An aspartate in a loop just past a helix marks this site on a bacterial MoaD/ThiS family protein, an acid-rich surface that also includes a strand and the loop leading into it. The binder is a nanobody (VHH), numbered sequentially along its chain, as is the target. All structures and binding effects here come from computation, not experiment.

Target sequence: MDRVRVEVMSWLSRYLDTGRPSRVILEQDVGDGTTVRQLLEEIASDNQEFREVLFDATTGRLSGHIGLILNGRFLELAGGLEAELKPGDVVRLMPGFSGG

Starting nanobody: QVQLQESGGGLVQAGGSLRLSCAVSGSISSIYGTGWYRQAPGKQREFVASINSGGNENYRDSVKGRFTISRDNAKNTVYLQMNSLKPEDTAVYYCNARVRLPDNELTLYSYWGQGTQVTVSS

The predicted pose of the binder on its target:
Amino acid sequence: MDRVRVEVMSWLSRYLDTGRPSRVILEQDVGDGTTVRQLLEEIASDNQEFREVLFDATTGRLSGHIGLILNGRFLELAGGLEAELKPGDVVRLMPGFSGG
Amino acid sequence: QVQLQESGGGLVQAGGSLRLSCAVSGSISSIYGTGWYRQAPGKQREFVASINSGGNENYRDSVKGRFTISRDNAKNTVYLQMNSLKPEDTAVYYCNARVRLPDNELTLYSYWGQGTQVTVSS
């Protein structure tokens, strides 16, 4: 299977863990043409609260409280939510600059 | 090494039932969240159902009322009871578990099974 690595940082990891904030490493299979948006939708598919944290419900954009870095570059510099993922890509998901 | 083994797939007629099992084995500290996903040819893998350590269940809308997730903590096994099966339920079903390992309780690792085929004929 082709995989990307998703690092979910800080208090965001609580949506994937019952305990205190900690880094969560996810190995996530992707198909050809999978976008960053589709990846985020999949990892939050089983948690409505997590989905609401990640996305602005009105605009469908990444929430301003969330930072996403794809292979060391901020999402906007890497092509935005519609950028296609490749096997071996590293996505880091973290609280944004507003602090939340 | 952590391994997830799915079983219970097969061929069934529309309207029939199947029960999938996912056994988690290996050296683990704890299991948080387990769930089922499925992938049909040419499609993205999609969420089906999950159950967390507190027993909270989540379901994809299209399976609510037909599928039931449950677990047996003594056996580290999660089950998916699939009733009223439809041809659109045909897919490879994958188990996912998020676990803590004895050597790194600060990191939660996600593991996937190898998949079990479910085929629903009309």

At the start, that aspartate, target D46, meets binder F47, S50, N58 and R98. Nanobody framework residues rest on the helix, CDR3 follows the strand at target V24 to E27, and CDR1 and CDR3 both reach target D17.

## Design 1: S50Y/R98F

S50Y/R98F is predicted to weaken binding severely. Originally, S50 in CDR2 lies against target D46, and R98 in CDR3 forms a salt bridge with it. The variant cannot be placed reliably, so its contacts are unknown. Losing the charge partner and crowding the aspartate with rings are both plausible causes. The starting nanobody remains the best design so far.

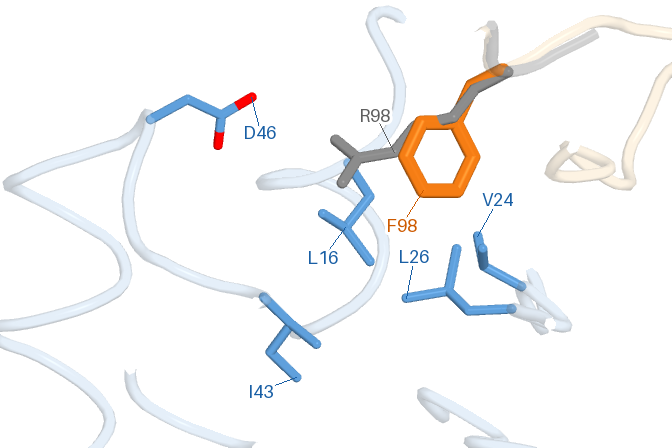
R98F overlaid on the earlier pose, with the old side chain gray, the new one orange, and target L16, V24, L26, I43 and D46 blue. Dashes in these pictures mark polar contacts in a single prediction; some don't hold up in repeat predictions, and the text doesn't count them.

## Design 2: Y32I/L106F

Y32I/L106F scores about level with the start and is not kept. In CDR1, Y32 rests on target L16, D17 and T18, whereas the smaller isoleucine only grazes L16. In CDR3, phenylalanine exchanges the leucine's faint contact with target S22 and R23 for packing against R20. A loss and a gain may be cancelling out.

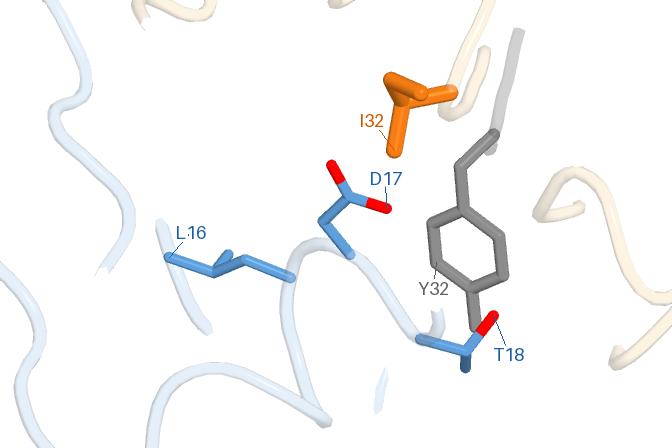
Y32I beside target L16, D17 and T18.

## Design 3: L106P

L106P leaves predicted affinity essentially unchanged and is set aside. The leucine brushes target S22 and R23, and the proline brushes I25, so neither seems to contribute much in this pose. Binder Q44 and Y94 also slip off target Q38 and M1, respectively, at no evident cost.

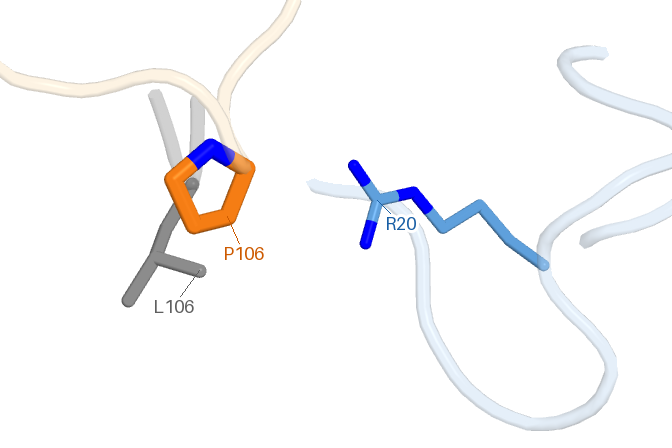
L106P near target R20, with the old binder overlaid on the new pose.

## Design 4: L108I

With L108I, predicted binding stays about the same. Packing at this CDR3 position moves from target D17 and V24 to V24 and L26, and backbone hydrogen bonding extends from I25 to include E27. Isoleucine branches close to the backbone and generally suits strands, but alone it brings no clear benefit and is not kept.

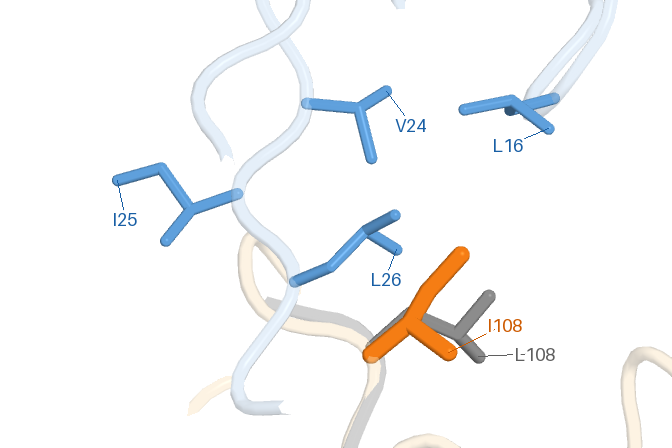
L108I with target L16, V24, I25 and L26, the old binder overlaid on the new pose.

## Design 5: S50L/N58R

S50L/N58R is neither a better nor a poorer predicted binder, and is dropped. Leucine sits against target D46 as serine did. Arginine preserves the hydrogen bond to the D46 backbone while its packing shifts to target N47. It forms no salt bridge, which may be why the added charge earns nothing.

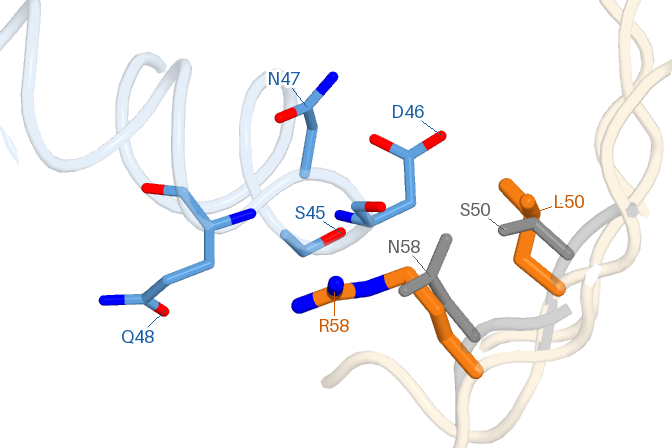
S50L/N58R beside target S45, D46, N47 and Q48.

## Design 6: G33S

G33S scores much the same as the start. The CDR1 glycine has no stable contact, while serine touches target D46 and hydrogen bonds to it. Binder Y32, S50 and N52 also gain hydrogen bonds to the target backbone, but framework packing on target Q38 and M1 disappears. New polar contacts may only repay the cost of displacing water. The start stays in place.

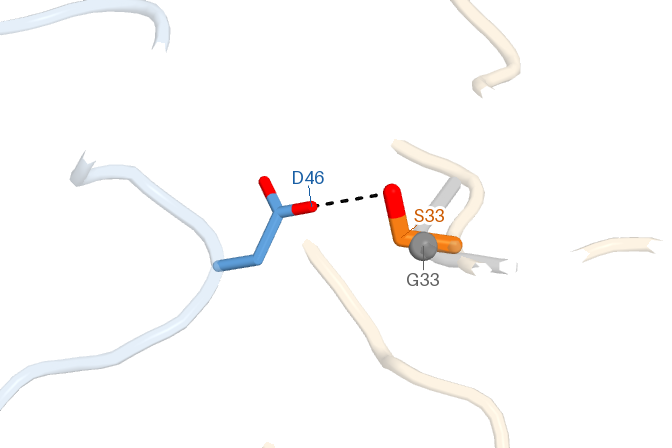
G33S beside target D46, with the old binder overlaid on the new pose.

## Design 7: T107V

T107V is expected to have little effect on affinity and is not adopted. Replacing the hydroxyl with a methyl preserves packing on target I25 and adds E27, while the framework again leaves target Q38 and M1. Either of these similarly shaped side chains appears to fit the strand.

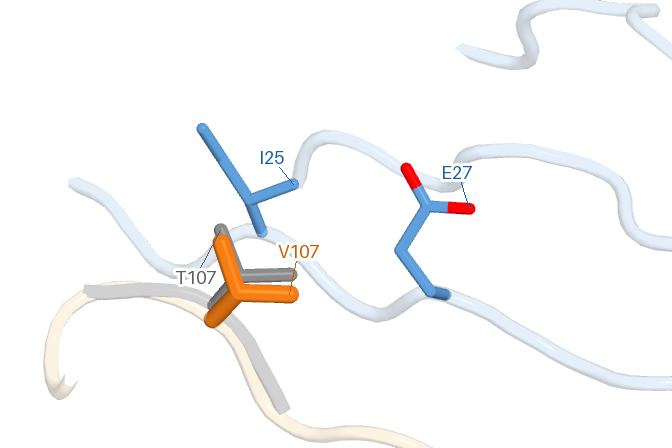
T107V with target I25 and E27, the old binder overlaid on the new pose.

## Design 8: Y32W/S110A

Predicted affinity holds steady with Y32W/S110A. Tryptophan covers target D17, T18 and G19, giving up the tyrosine's contact with L16. In CDR3, alanine stays against target L26 and adds backbone hydrogen bonds with I25 and E27. These rearrangements bring no net gain, and the start is still the best design so far.

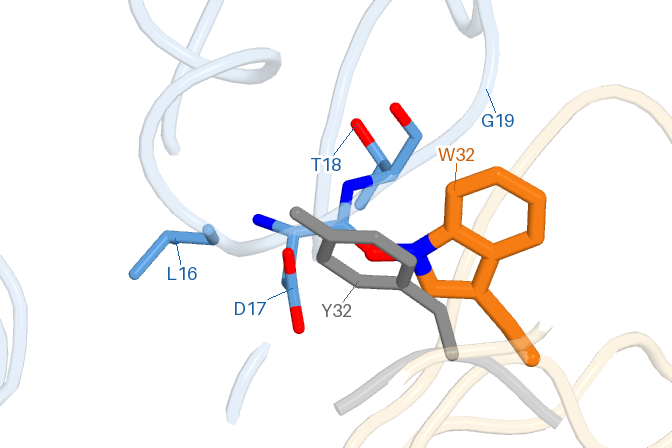
Y32W against target L16, D17, T18 and G19.

## Design 9: G33S/L108I

G33S/L108I is predicted to strengthen binding and becomes the best design so far. Serine supplies the hydrogen bond to target D46 that glycine lacked. Isoleucine lies on target L26 instead of D17 and V24, pairing its backbone with both I25 and E27. Binder Y32 gains a hydrogen bond to the target L16 backbone, and the binder S110 backbone gains one to target R3.

Each substitution was neutral alone, so the benefit belongs to the pair. Securing the aspartate and the strand together may settle a pose that neither holds separately.

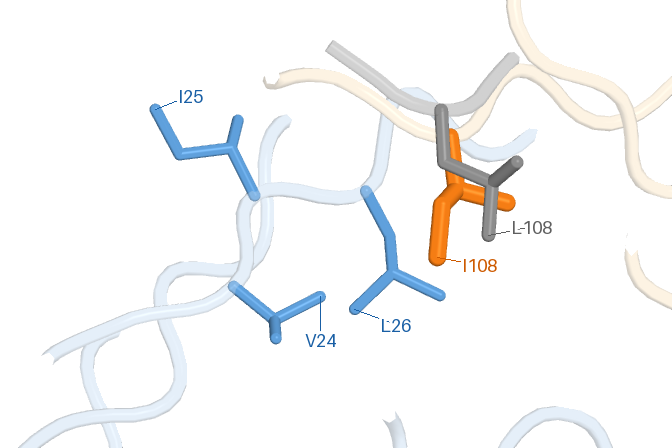
L108I with target V24, I25 and L26, the old binder overlaid on the new pose.

## Design 10: S33Y/S50G

S33Y/S50G scores below design 9 and is discarded. Both serines hydrogen bond to target D46, whereas tyrosine merely leans on it and glycine makes no lasting contact. Binder Y37 also loses its hold on target E42. The aspartate seems to favor small hydrogen bond donors here, though the two substitutions cannot be judged separately.

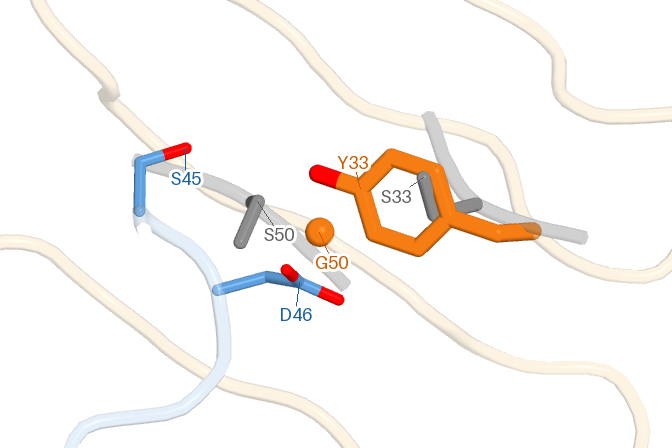
S33Y/S50G beside target S45 and D46.

## Design 11: P102W

P102W is expected to reduce affinity relative to design 9 and is not retained. Neither proline nor tryptophan at this CDR3 position touches the target consistently, so contacts do not explain the decline. Proline may help shape the loop in this background.

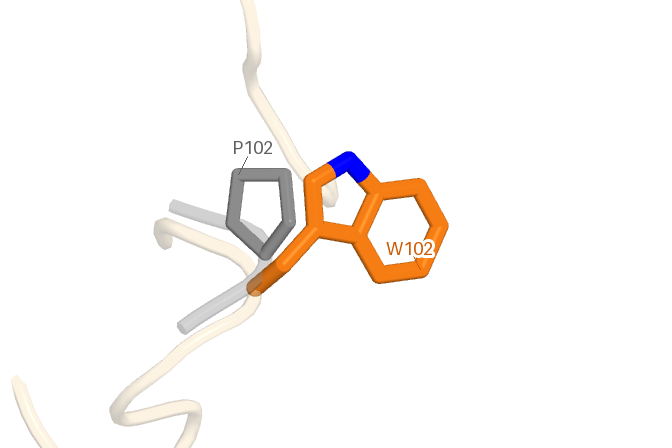
P102W, with no target residue near enough to draw.

## Design 12: R98D/I108A

Predicted affinity decreases sharply with R98D/I108A, so design 9 stands. There, binder R98 pairs with target D46 and hydrogen bonds to the E42 backbone, while binder I108 lies on target L26. No dependable pose emerges for the variant. Aspartate would probably repel this acidic patch, and alanine offers less packing surface. Both designs that replace R98 fare very badly, although each carries a second substitution.

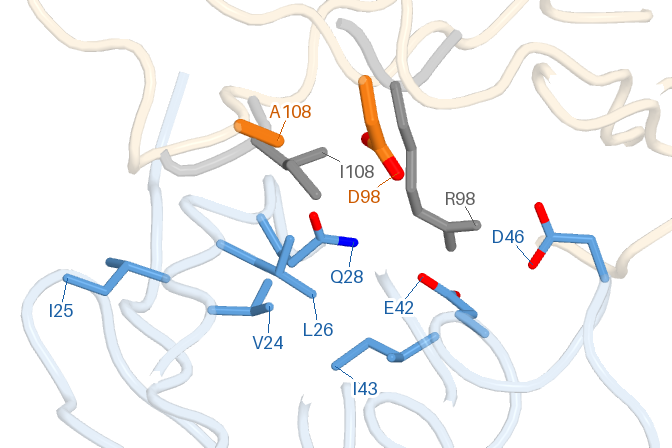
R98D/I108A with target V24, I25, L26, Q28, E42, I43 and D46.

## Design 13: R100L

R100L scores above design 9 and is carried forward. It trades a salt bridge with target D17 for packing on T18. Nearby, the binder P102 backbone gains a hydrogen bond to target R20, and binder E105 forms a salt bridge with target R23, while binder T107 and S110 lose some contacts. Surface salt bridges often contribute little, and releasing this one may let CDR3 fit the target loop better.

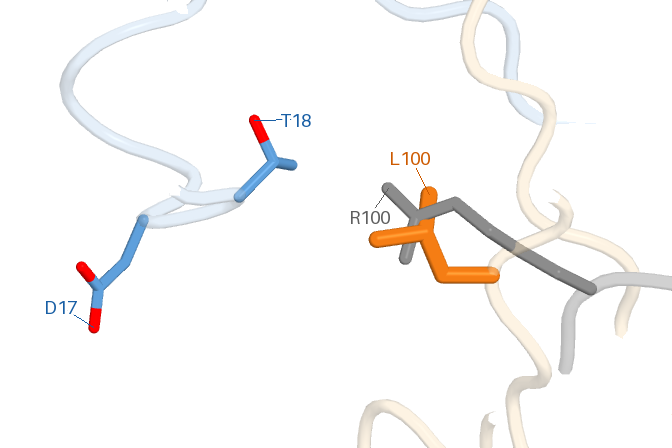
R100L beside target D17 and T18.

## Design 14: P102D/L106P

P102D/L106P is a far poorer predicted binder than design 13 and is dropped. Aspartate loses the backbone hydrogen bond that P102 made to target R20. Binder L106 is by now well engaged, lying on target R20, S22 and V24 and pairing its backbone with I25, but proline only skims R23, V24 and I25. The bridge from binder E105 to target R23 also breaks, suggesting that this stretch of CDR3 loosens.

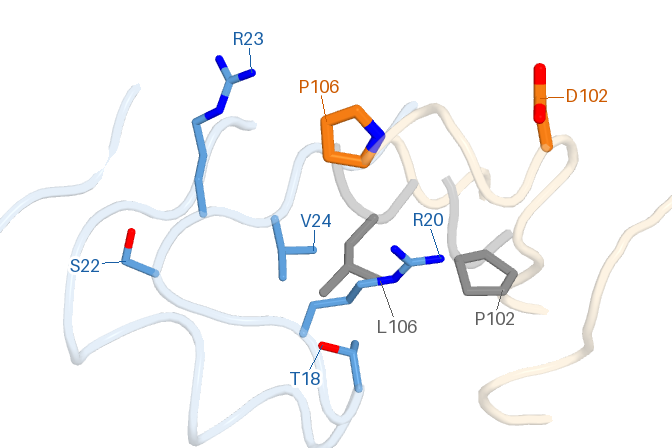
P102D/L106P with target T18, R20, S22, R23 and V24.

## Design 15: G54R/L106P

G54R/L106P is predicted to weaken binding greatly. In CDR2, arginine forms a salt bridge with target D17 where glycine had no stable contact. Proline keeps the backbone pairing with target I25 but gives up the leucine's packing, and binder P102 and E105 lose their links to target R20 and R23. The new charge pair apparently cannot offset these losses, and design 13 remains the best design so far.

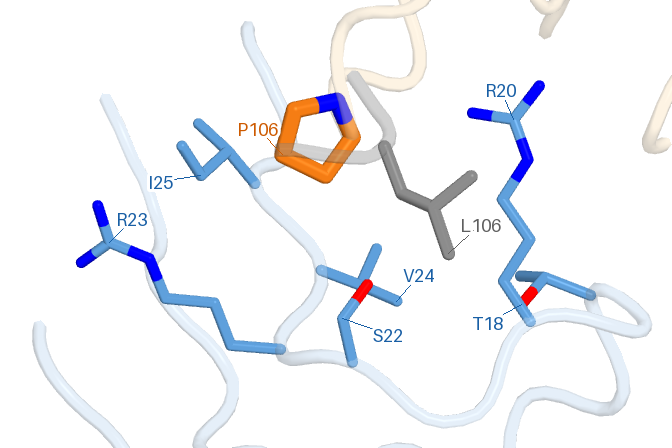
L106P with target T18, R20, S22, R23, V24 and I25.

## Design 16: P102W/L106P

With P102W/L106P, predicted affinity increases over design 13, and both substitutions are kept. Tryptophan replaces the backbone hydrogen bond to target R20 with packing on T18 and R20. Binder P106 retains contact with target V24 and backbone pairing with I25, and the binder E105 salt bridge survives.

Design 14 differs only at position 102, so tryptophan is clearly favored over aspartate in this setting. Yet P102W was unfavorable in design 11, with R100 and L106 present. Its ring may reach the target only after the loop changes, covering the part of target R20 that the leucine vacates.

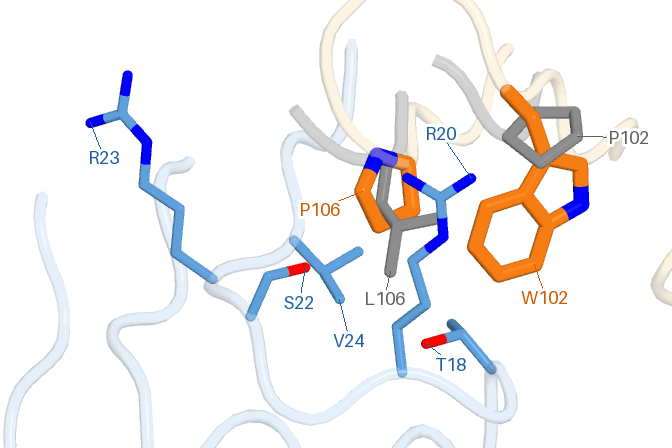
P102W/L106P with target T18, R20, S22, R23 and V24.

## What the predictions favor

Design 16, carrying G33S/R100L/P102W/L106P/L108I, is the best overall. Its predicted binding is far better than that of the start, and its interface is modelled with moderate confidence.

Final nanobody: QVQLQESGGGLVQAGGSLRLSCAVSGSISSIYSTGWYRQAPGKQREFVASINSGGNENYRDSVKGRFTISRDNAKNTVYLQMNSLKPEDTAVYYCNARVLLWDNEPTIYSYWGQGTQVTVSS

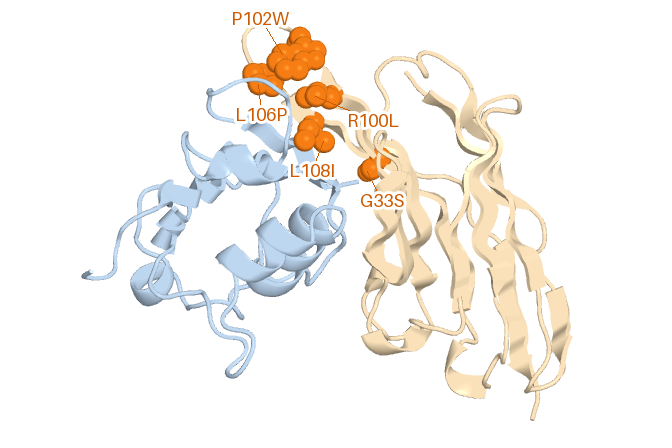
The final complex, with the target pale blue, the binder pale orange and side chains that differ from the start as orange spheres.

Around target D46, the predictions favor a positive partner, binder R98, supported by small hydrogen bond donors at binder positions 33 and 50. The framework aromatics Y37 and F47 cover the adjacent helix, though neither is varied.

Along target V24 to E27, they favor backbone pairing with CDR3 and a branched hydrophobic residue, binder I108, in combination with S33. At target T18 and R20, they favor nonpolar packing from binder L100 and, alongside P106, W102, with binder E105 still paired to target R23.

The combinations to avoid are those that remove binder R98, strip hydrogen bonds from target D46, or loosen CDR3 from target R20 and R23. A salt bridge to target D17 appears dispensable. Substitutions at binder positions 33, 102, 106 and 108 are best judged in combination, because their results alone are a poor guide to their predicted effects together.